User: The target is bacterial glutaredoxin: MNAKVIVYSTPSCPWCKRAKDYFKTNGIPFKDFDVSKDKAKAEEMVKKSGQMGVPVITIGSQVIVGFDKSKIDNLLGIH

The starting minibinder is: QDEIEQILIDALVKEGDDSFEVMEELWAALKRARAAGKSSRGEIIRAFRRARRRMKRRYRDDPEMQRIIDAAVDDLERRLQ

Predicted complex (target, then binder):
Amino acid sequence: MNAKVIVYSTPSCPWCKRAKDYFKTNGIPFKDFDVSKDKAKAEEMVKKSGQMGVPVITIGSQVIVGFDKSKIDNLLGIH
Amino acid sequence: QDEIEQILIDALVKEGDDSFEVMEELWAALKRARAAGKSSRGEIIRAFRRARRRMKRRYRDDPEMQRIIDAAVDDLERRLQ
Repeated sequence: MNAKVIVYSTPSCPWCKRAKDYFKTNGIPFKDFDVSKDKAKAEEMVKKSGQMGVPVITIGSQVIVGFDKSKIDNLLGIH
Repeated sequence: QDEIEQILIDALVKEGDDSFEVMEELWAALKRARAAGKSSRGEIIRAFRRARRRMKRRYRDDPEMQRIIDAAVDDLERRLQ
């Protein structure tokens, strides 16, 4: 059973694209919210992360600022 | 509830993706000012103006970014009065 993965992103963010491509390549389902168009999700991102920078990735209850592959791999059990 | 942070989030969504890097810098300027004990609207506006100058130097050869920076800061100043 996989933890839910959420990505807070913008369309032009290079690291957001890298993160989403990584999840796609590894068959990891995720939800993607464009915070440049969705105020409620931008507020949610800032509340969870304390910052306006993207990407912000959540895996279950864990909040990851930026595309921290090592931490993501550990939380998802990818070794 | 943080009214100034809410103003920044509203501005982000209004300006869209093209302005995201600018809004991130203005957010950092707000946090830096508050960490230094500066919390009045006038002090925050001055912090945004300093960030404007910094960003305009960084993007001096990018006319589109120049317009985005000026529009974002002008809009924030109007909202803050």

All structures and binding changes here are computed predictions, not measurements.

What happens on mutating binder isoleucine 9 to methionine and aspartate 17 to tyrosine?

Reply: Ile9 rests against target Glu43 and Val46, while Asp17 hydrogen-bonds to target Thr10 and Ser12 and touches Pro11. The variant scores far below the start and has no reliable pose. Tyrosine may be too bulky for that polar loop, though neither mutation is tested alone.

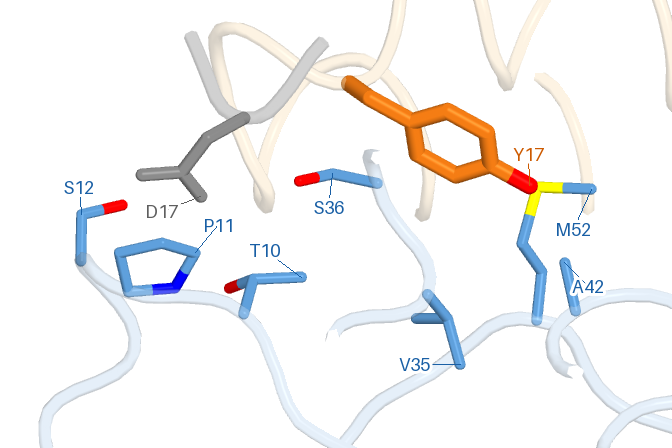
Aspartate 17 (gray) to tyrosine (orange), overlaid on the earlier pose near target Thr10 and Ser12 (blue). These views use one predicted model apiece and draw its polar contacts as dashes; some don't hold up in repeat predictions, and the text doesn't count them.

User: And leucine 8 to proline with leucine 12 to phenylalanine?

Reply: Leu12 contacts target Met52, which Leu8 only grazes. Predicted binding is much weaker. No dependable placement emerges, possibly because proline disrupts the binder's first helix.

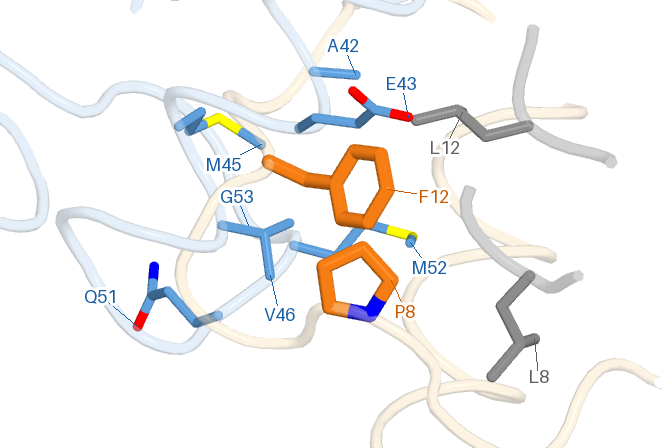
Leucine 8 to proline and leucine 12 to phenylalanine, overlaid near target Met52.

User: Valine 13 to lysine with tryptophan 27 to leucine?

Reply: Val13 touches target Lys37 and Lys39, and Trp27 covers target Val46, Gln51 and Met52. This pair is expected to hurt badly. The pose is uncertain, but charge repulsion and lost aromatic packing could both contribute.

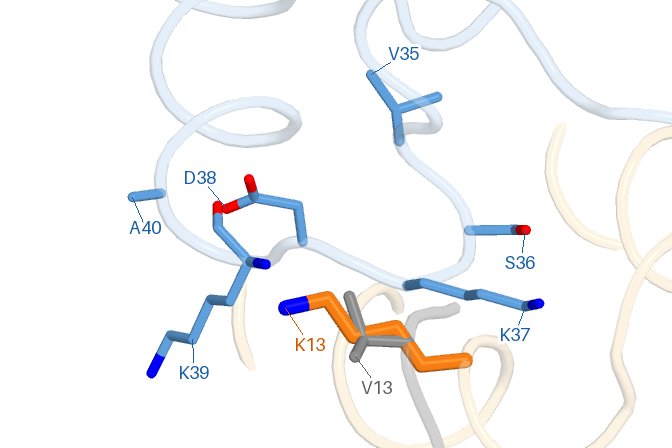
Valine 13 to lysine, overlaid near target Lys37 and Lys39.

User: What about valine 13 to aspartate and phenylalanine 20 to threonine?

Reply: Val13 meets those lysines, while Phe20 lies against target Thr10, Met52, Gly53 and Val54. The result scores far below the start, without a trustworthy pose. Any attraction to the lysines may be outweighed by lost hydrophobic contact.

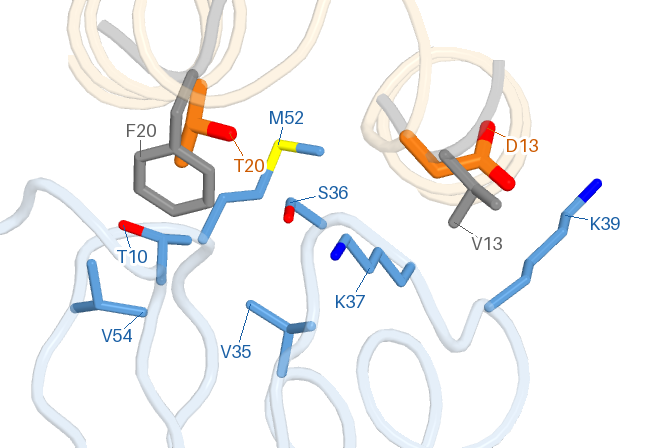
Valine 13 to aspartate and phenylalanine 20 to threonine, with target Lys39 and Met52.

User: Isoleucine 9 to glutamate plus phenylalanine 20 to valine?

Reply: Ile9 adjoins target Glu43, and Phe20 the target's Met52 loop. Much weaker binding is predicted. The geometry is unresolved, but glutamate could repel Glu43, and valine may fall short of the loop.

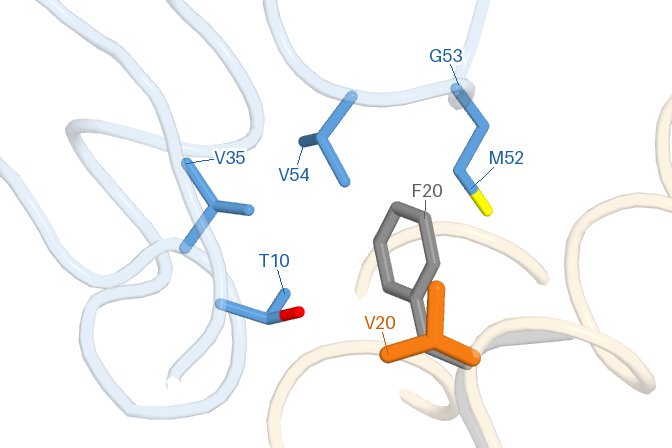
Phenylalanine 20 to valine, overlaid near target Met52 and Val54.

User: Aspartate 17 to leucine and lysine 31 to asparagine?

Reply: Both original residues hydrogen-bond to the target, Asp17 at Thr10 and Ser12, Lys31 at the Gly50 backbone. The variant scores below the start and cannot be placed reliably. Leucine's side chain forms no hydrogen bonds, and asparagine may lack lysine's reach.

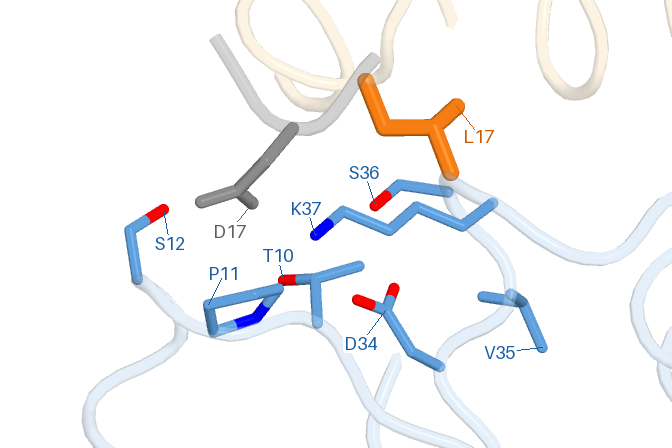
Aspartate 17 to leucine, overlaid near target Thr10 and Ser12.

User: Suppose aspartate 17 to leucine comes with isoleucine 9 to tyrosine?

Reply: That alters the contacts with target Thr10 and Ser12, and with Glu43 and Val46. The combination is expected to hurt. Its pose is also uncertain, and losing Asp17's hydrogen bonds is a plausible shared cause.

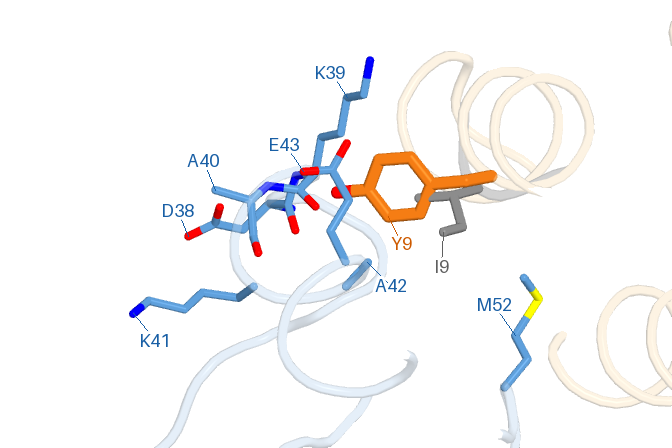
Isoleucine 9 to tyrosine, overlaid near target Ala42 and Glu43.

User: Phenylalanine 20 to methionine alone?

Reply: The ring contacts target Thr10, Met52, Gly53 and Val54. This variant is predicted to bind far more tightly and becomes the working design. Met20 keeps the same partners, while binder Leu12 shifts from target Met52 to Val35 and Ser36. A flexible hydrophobic chain probably fits here better than a rigid ring.

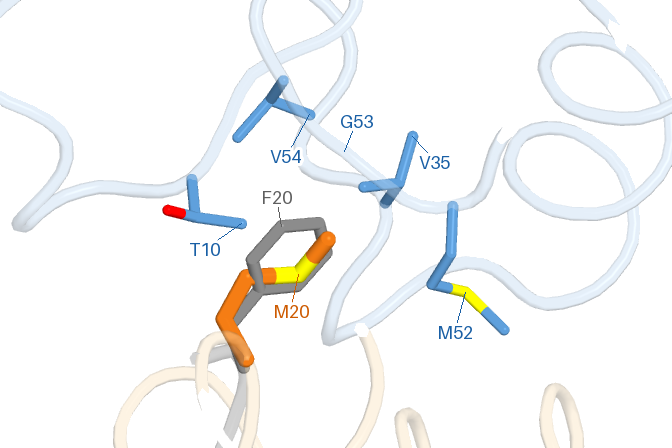
Phenylalanine 20 to methionine, with target Thr10, Met52 and Val54.

User: Valine 13 to alanine with aspartate 17 to serine?

Reply: Val13 leans on target Lys37 and Lys39, and Asp17 bonds to target Thr10 and Ser12. The pair scores far below the working design. No reliable pose results, perhaps because both shorter side chains lose their reach.

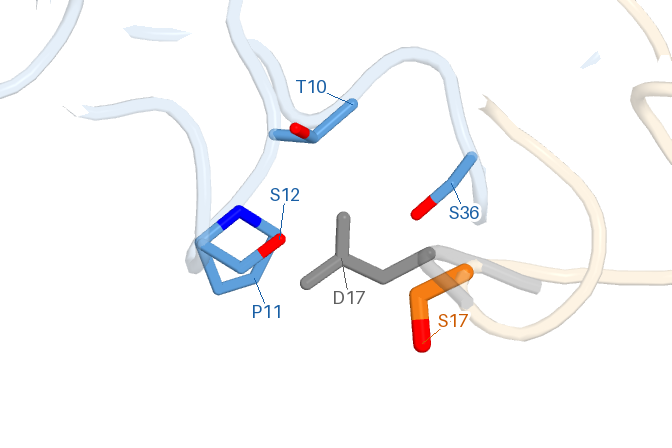
Aspartate 17 to serine, overlaid near target Thr10 and Ser12.

User: How about methionine 20 to valine and glutamate 24 to tyrosine?

Reply: Both touch target Met52 and Gly53, with Met20 also reaching Thr10 and Val54. Predicted binding weakens sharply. Val20 retains only Thr10, Tyr24 retains only Gly53, and binder Trp27 loses a hydrogen bond to target Gly50. Valine seems too short to fill the site.

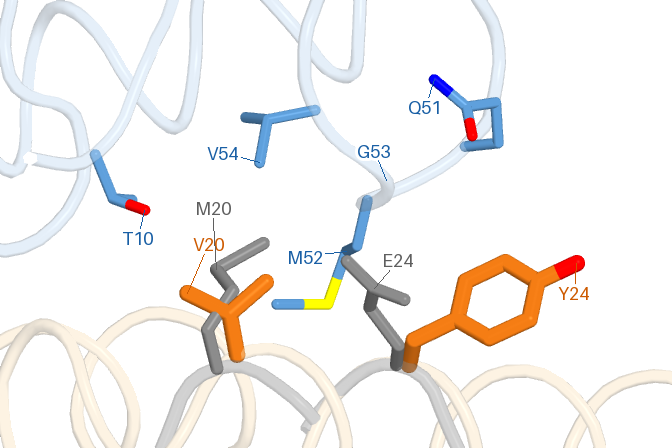
Methionine 20 to valine and glutamate 24 to tyrosine, with target Thr10 and Gly53.

User: Glutamate 5 to phenylalanine and aspartate 10 to glutamate?

Reply: Glu5 brushes target Val46, and Asp10 forms a salt bridge with target Lys39. These mutations are expected to hurt greatly. Yet the bridge survives and Phe5 meets target Glu43 and Val46. Although binder Val13 loses target Lys37, the contacts do not readily explain the drop.

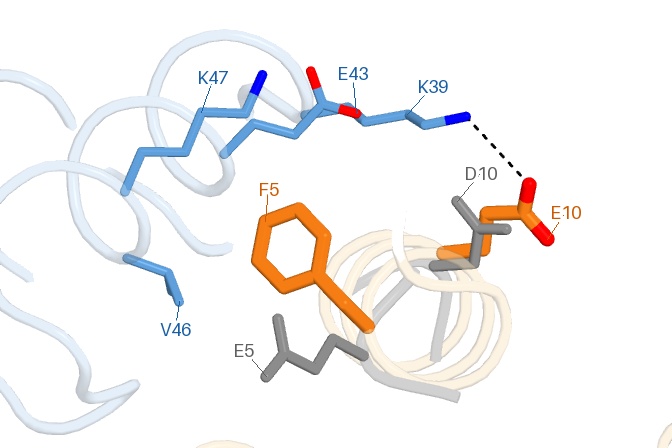
Glutamate 5 to phenylalanine and aspartate 10 to glutamate, with target Lys39 and Val46.

User: Tryptophan 27 to leucine by itself?

Reply: Trp27 covers target Val46, Gln51 and Met52 and hydrogen-bonds to the Gly50 backbone. Leucine scores below the working design. It keeps Gln51 and Met52 but loses Val46 and the bond, suggesting it is too small for this patch.

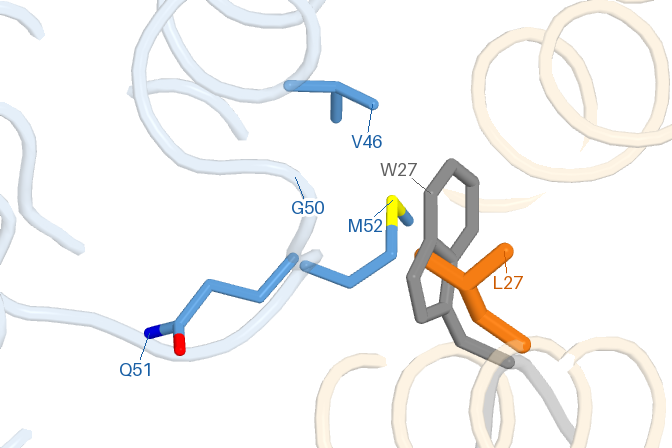
Tryptophan 27 to leucine, with target Val46, Gln51 and Met52.

User: Alanine 11 to valine with methionine 20 to glutamine?

Reply: Ala11 has no consistent target contact, while Met20 sits between target Thr10 and the Met52 loop. The variant is predicted to bind more weakly. Gln20 touches target Thr10 and Val54 and hydrogen-bonds to the Met52 backbone, which may not repay burying a polar amide.

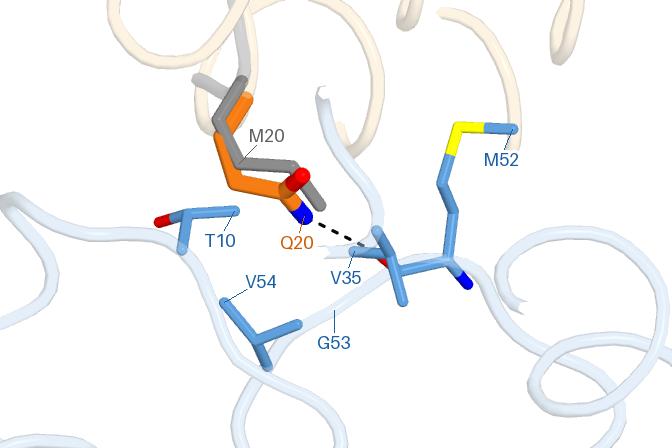
Methionine 20 to glutamine, with target Thr10, Met52 and Val54.

User: Alanine 11 to valine with tryptophan 27 to phenylalanine?

Reply: Ala11 lies off the interface, and Trp27 meets target Val46 and Gly50 through Met52. The pair scores above the working design, and both mutations are kept. Phe27 spans that patch without the hydrogen bond, and binder Ile9 gains target Lys39 and Ala42. Aromatic coverage may matter more than the bond, though Val11, still without steady contact, could contribute indirectly.

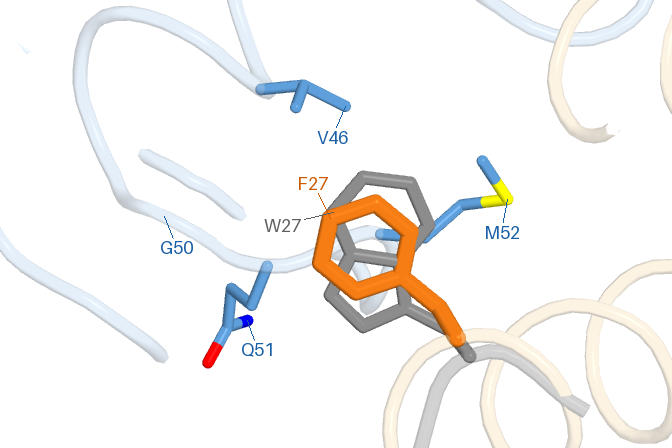
Tryptophan 27 to phenylalanine, with target Val46, Gly50 and Met52.

User: Methionine 20 to glutamate?

Reply: Met20 nestles against target Thr10, Met52, Gly53 and Val54. Binding is predicted to be far weaker. There is no dependable pose, probably because burying a charge here is costly.

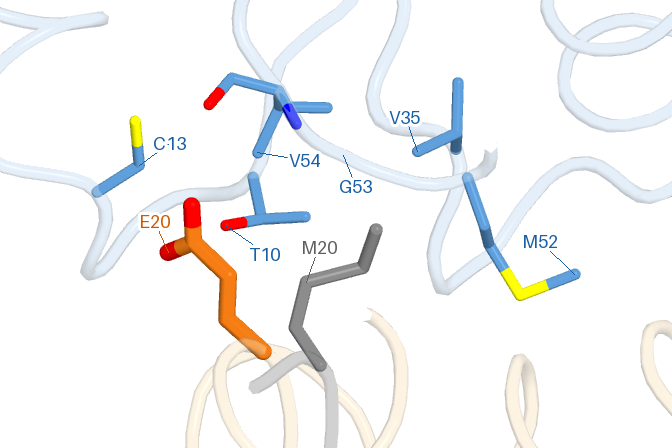
Methionine 20 to glutamate, overlaid near target Met52 and Val54.

User: Aspartate 17 to serine plus methionine 20 to asparagine?

Reply: Asp17 holds the target's Ser12 loop and Met20 its Met52 loop. This variant scores far below the working design. Its placement is uncertain, but the shorter polar residues may loosen both attachments.

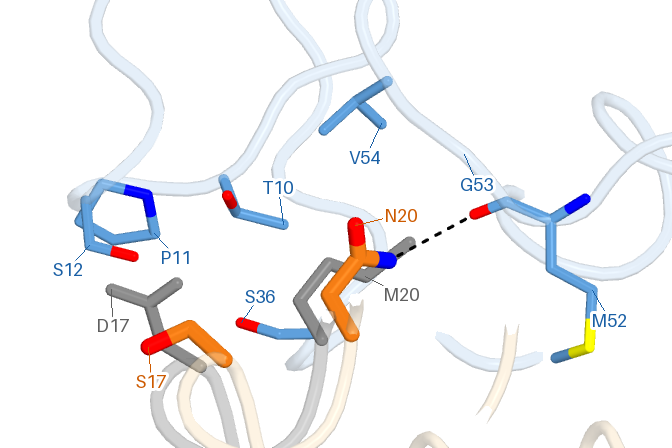
Aspartate 17 to serine and methionine 20 to asparagine, with target Ser12 and Met52.

User: Glutamine 1 to leucine and glutamate 24 to alanine?

Reply: Gln1 has no steady partner, and Glu24 touches target Gly53. Together the mutations are expected to help, and both are kept. Leu1 lies against target Glu43, Val46 and Lys47, Ala24 only skims target Met52 and Gly53, and binder Gln6 loses its hydrogen bond to Glu43. New hydrophobic packing may explain the gain, but neither mutation is isolated.

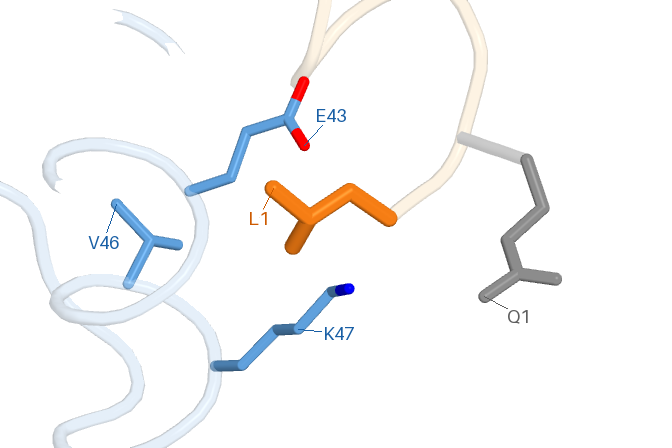
Glutamine 1 to leucine near target Glu43, Val46 and Lys47, with the old binder overlaid on the new pose.

User: Which design is best overall, and what does this target want?

Reply: The best carries Leu1, Val11, Met20, Ala24 and Phe27, and scores far above the start with a confidently predicted interface: LDEIEQILIDVLVKEGDDSMEVMAELFAALKRARAAGKSSRGEIIRAFRRARRRMKRRYRDDPEMQRIIDAAVDDLERRLQ

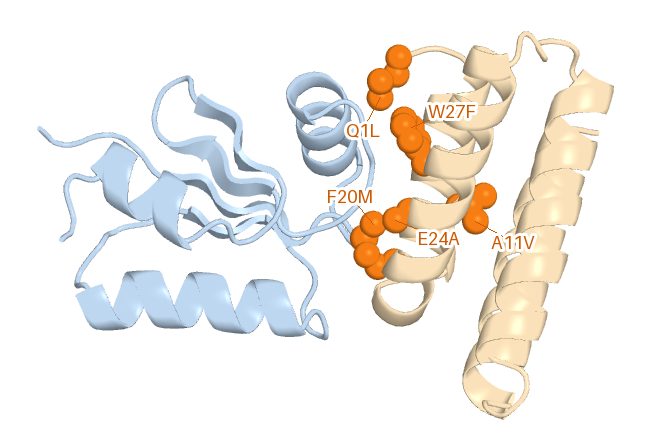
The final complex, with the target pale blue, the binder pale orange and mutated side chains as orange spheres.

The predictions favor a long, flexible hydrophobic residue at binder position 20, against target Thr10, Met52 and Val54, and an aromatic ring at 27, over target Val46, Gln51 and Met52. Nonpolar binder residues at 1, 9, 12 and 13 extend the packing on and around the target helix bearing Glu43.

The favored design also keeps polar links from binder Asp17 to target Thr10 and Ser12, Asp10 to target Lys39, and Lys31 to the target's Gly50 backbone. Every variant replacing Asp17 scores lower, though each carries another mutation.

The predictions argue against short, polar or charged residues at binder position 20 and leucine at 27. Less certainly, they disfavor charges at 9 or 13 and proline within the first helix.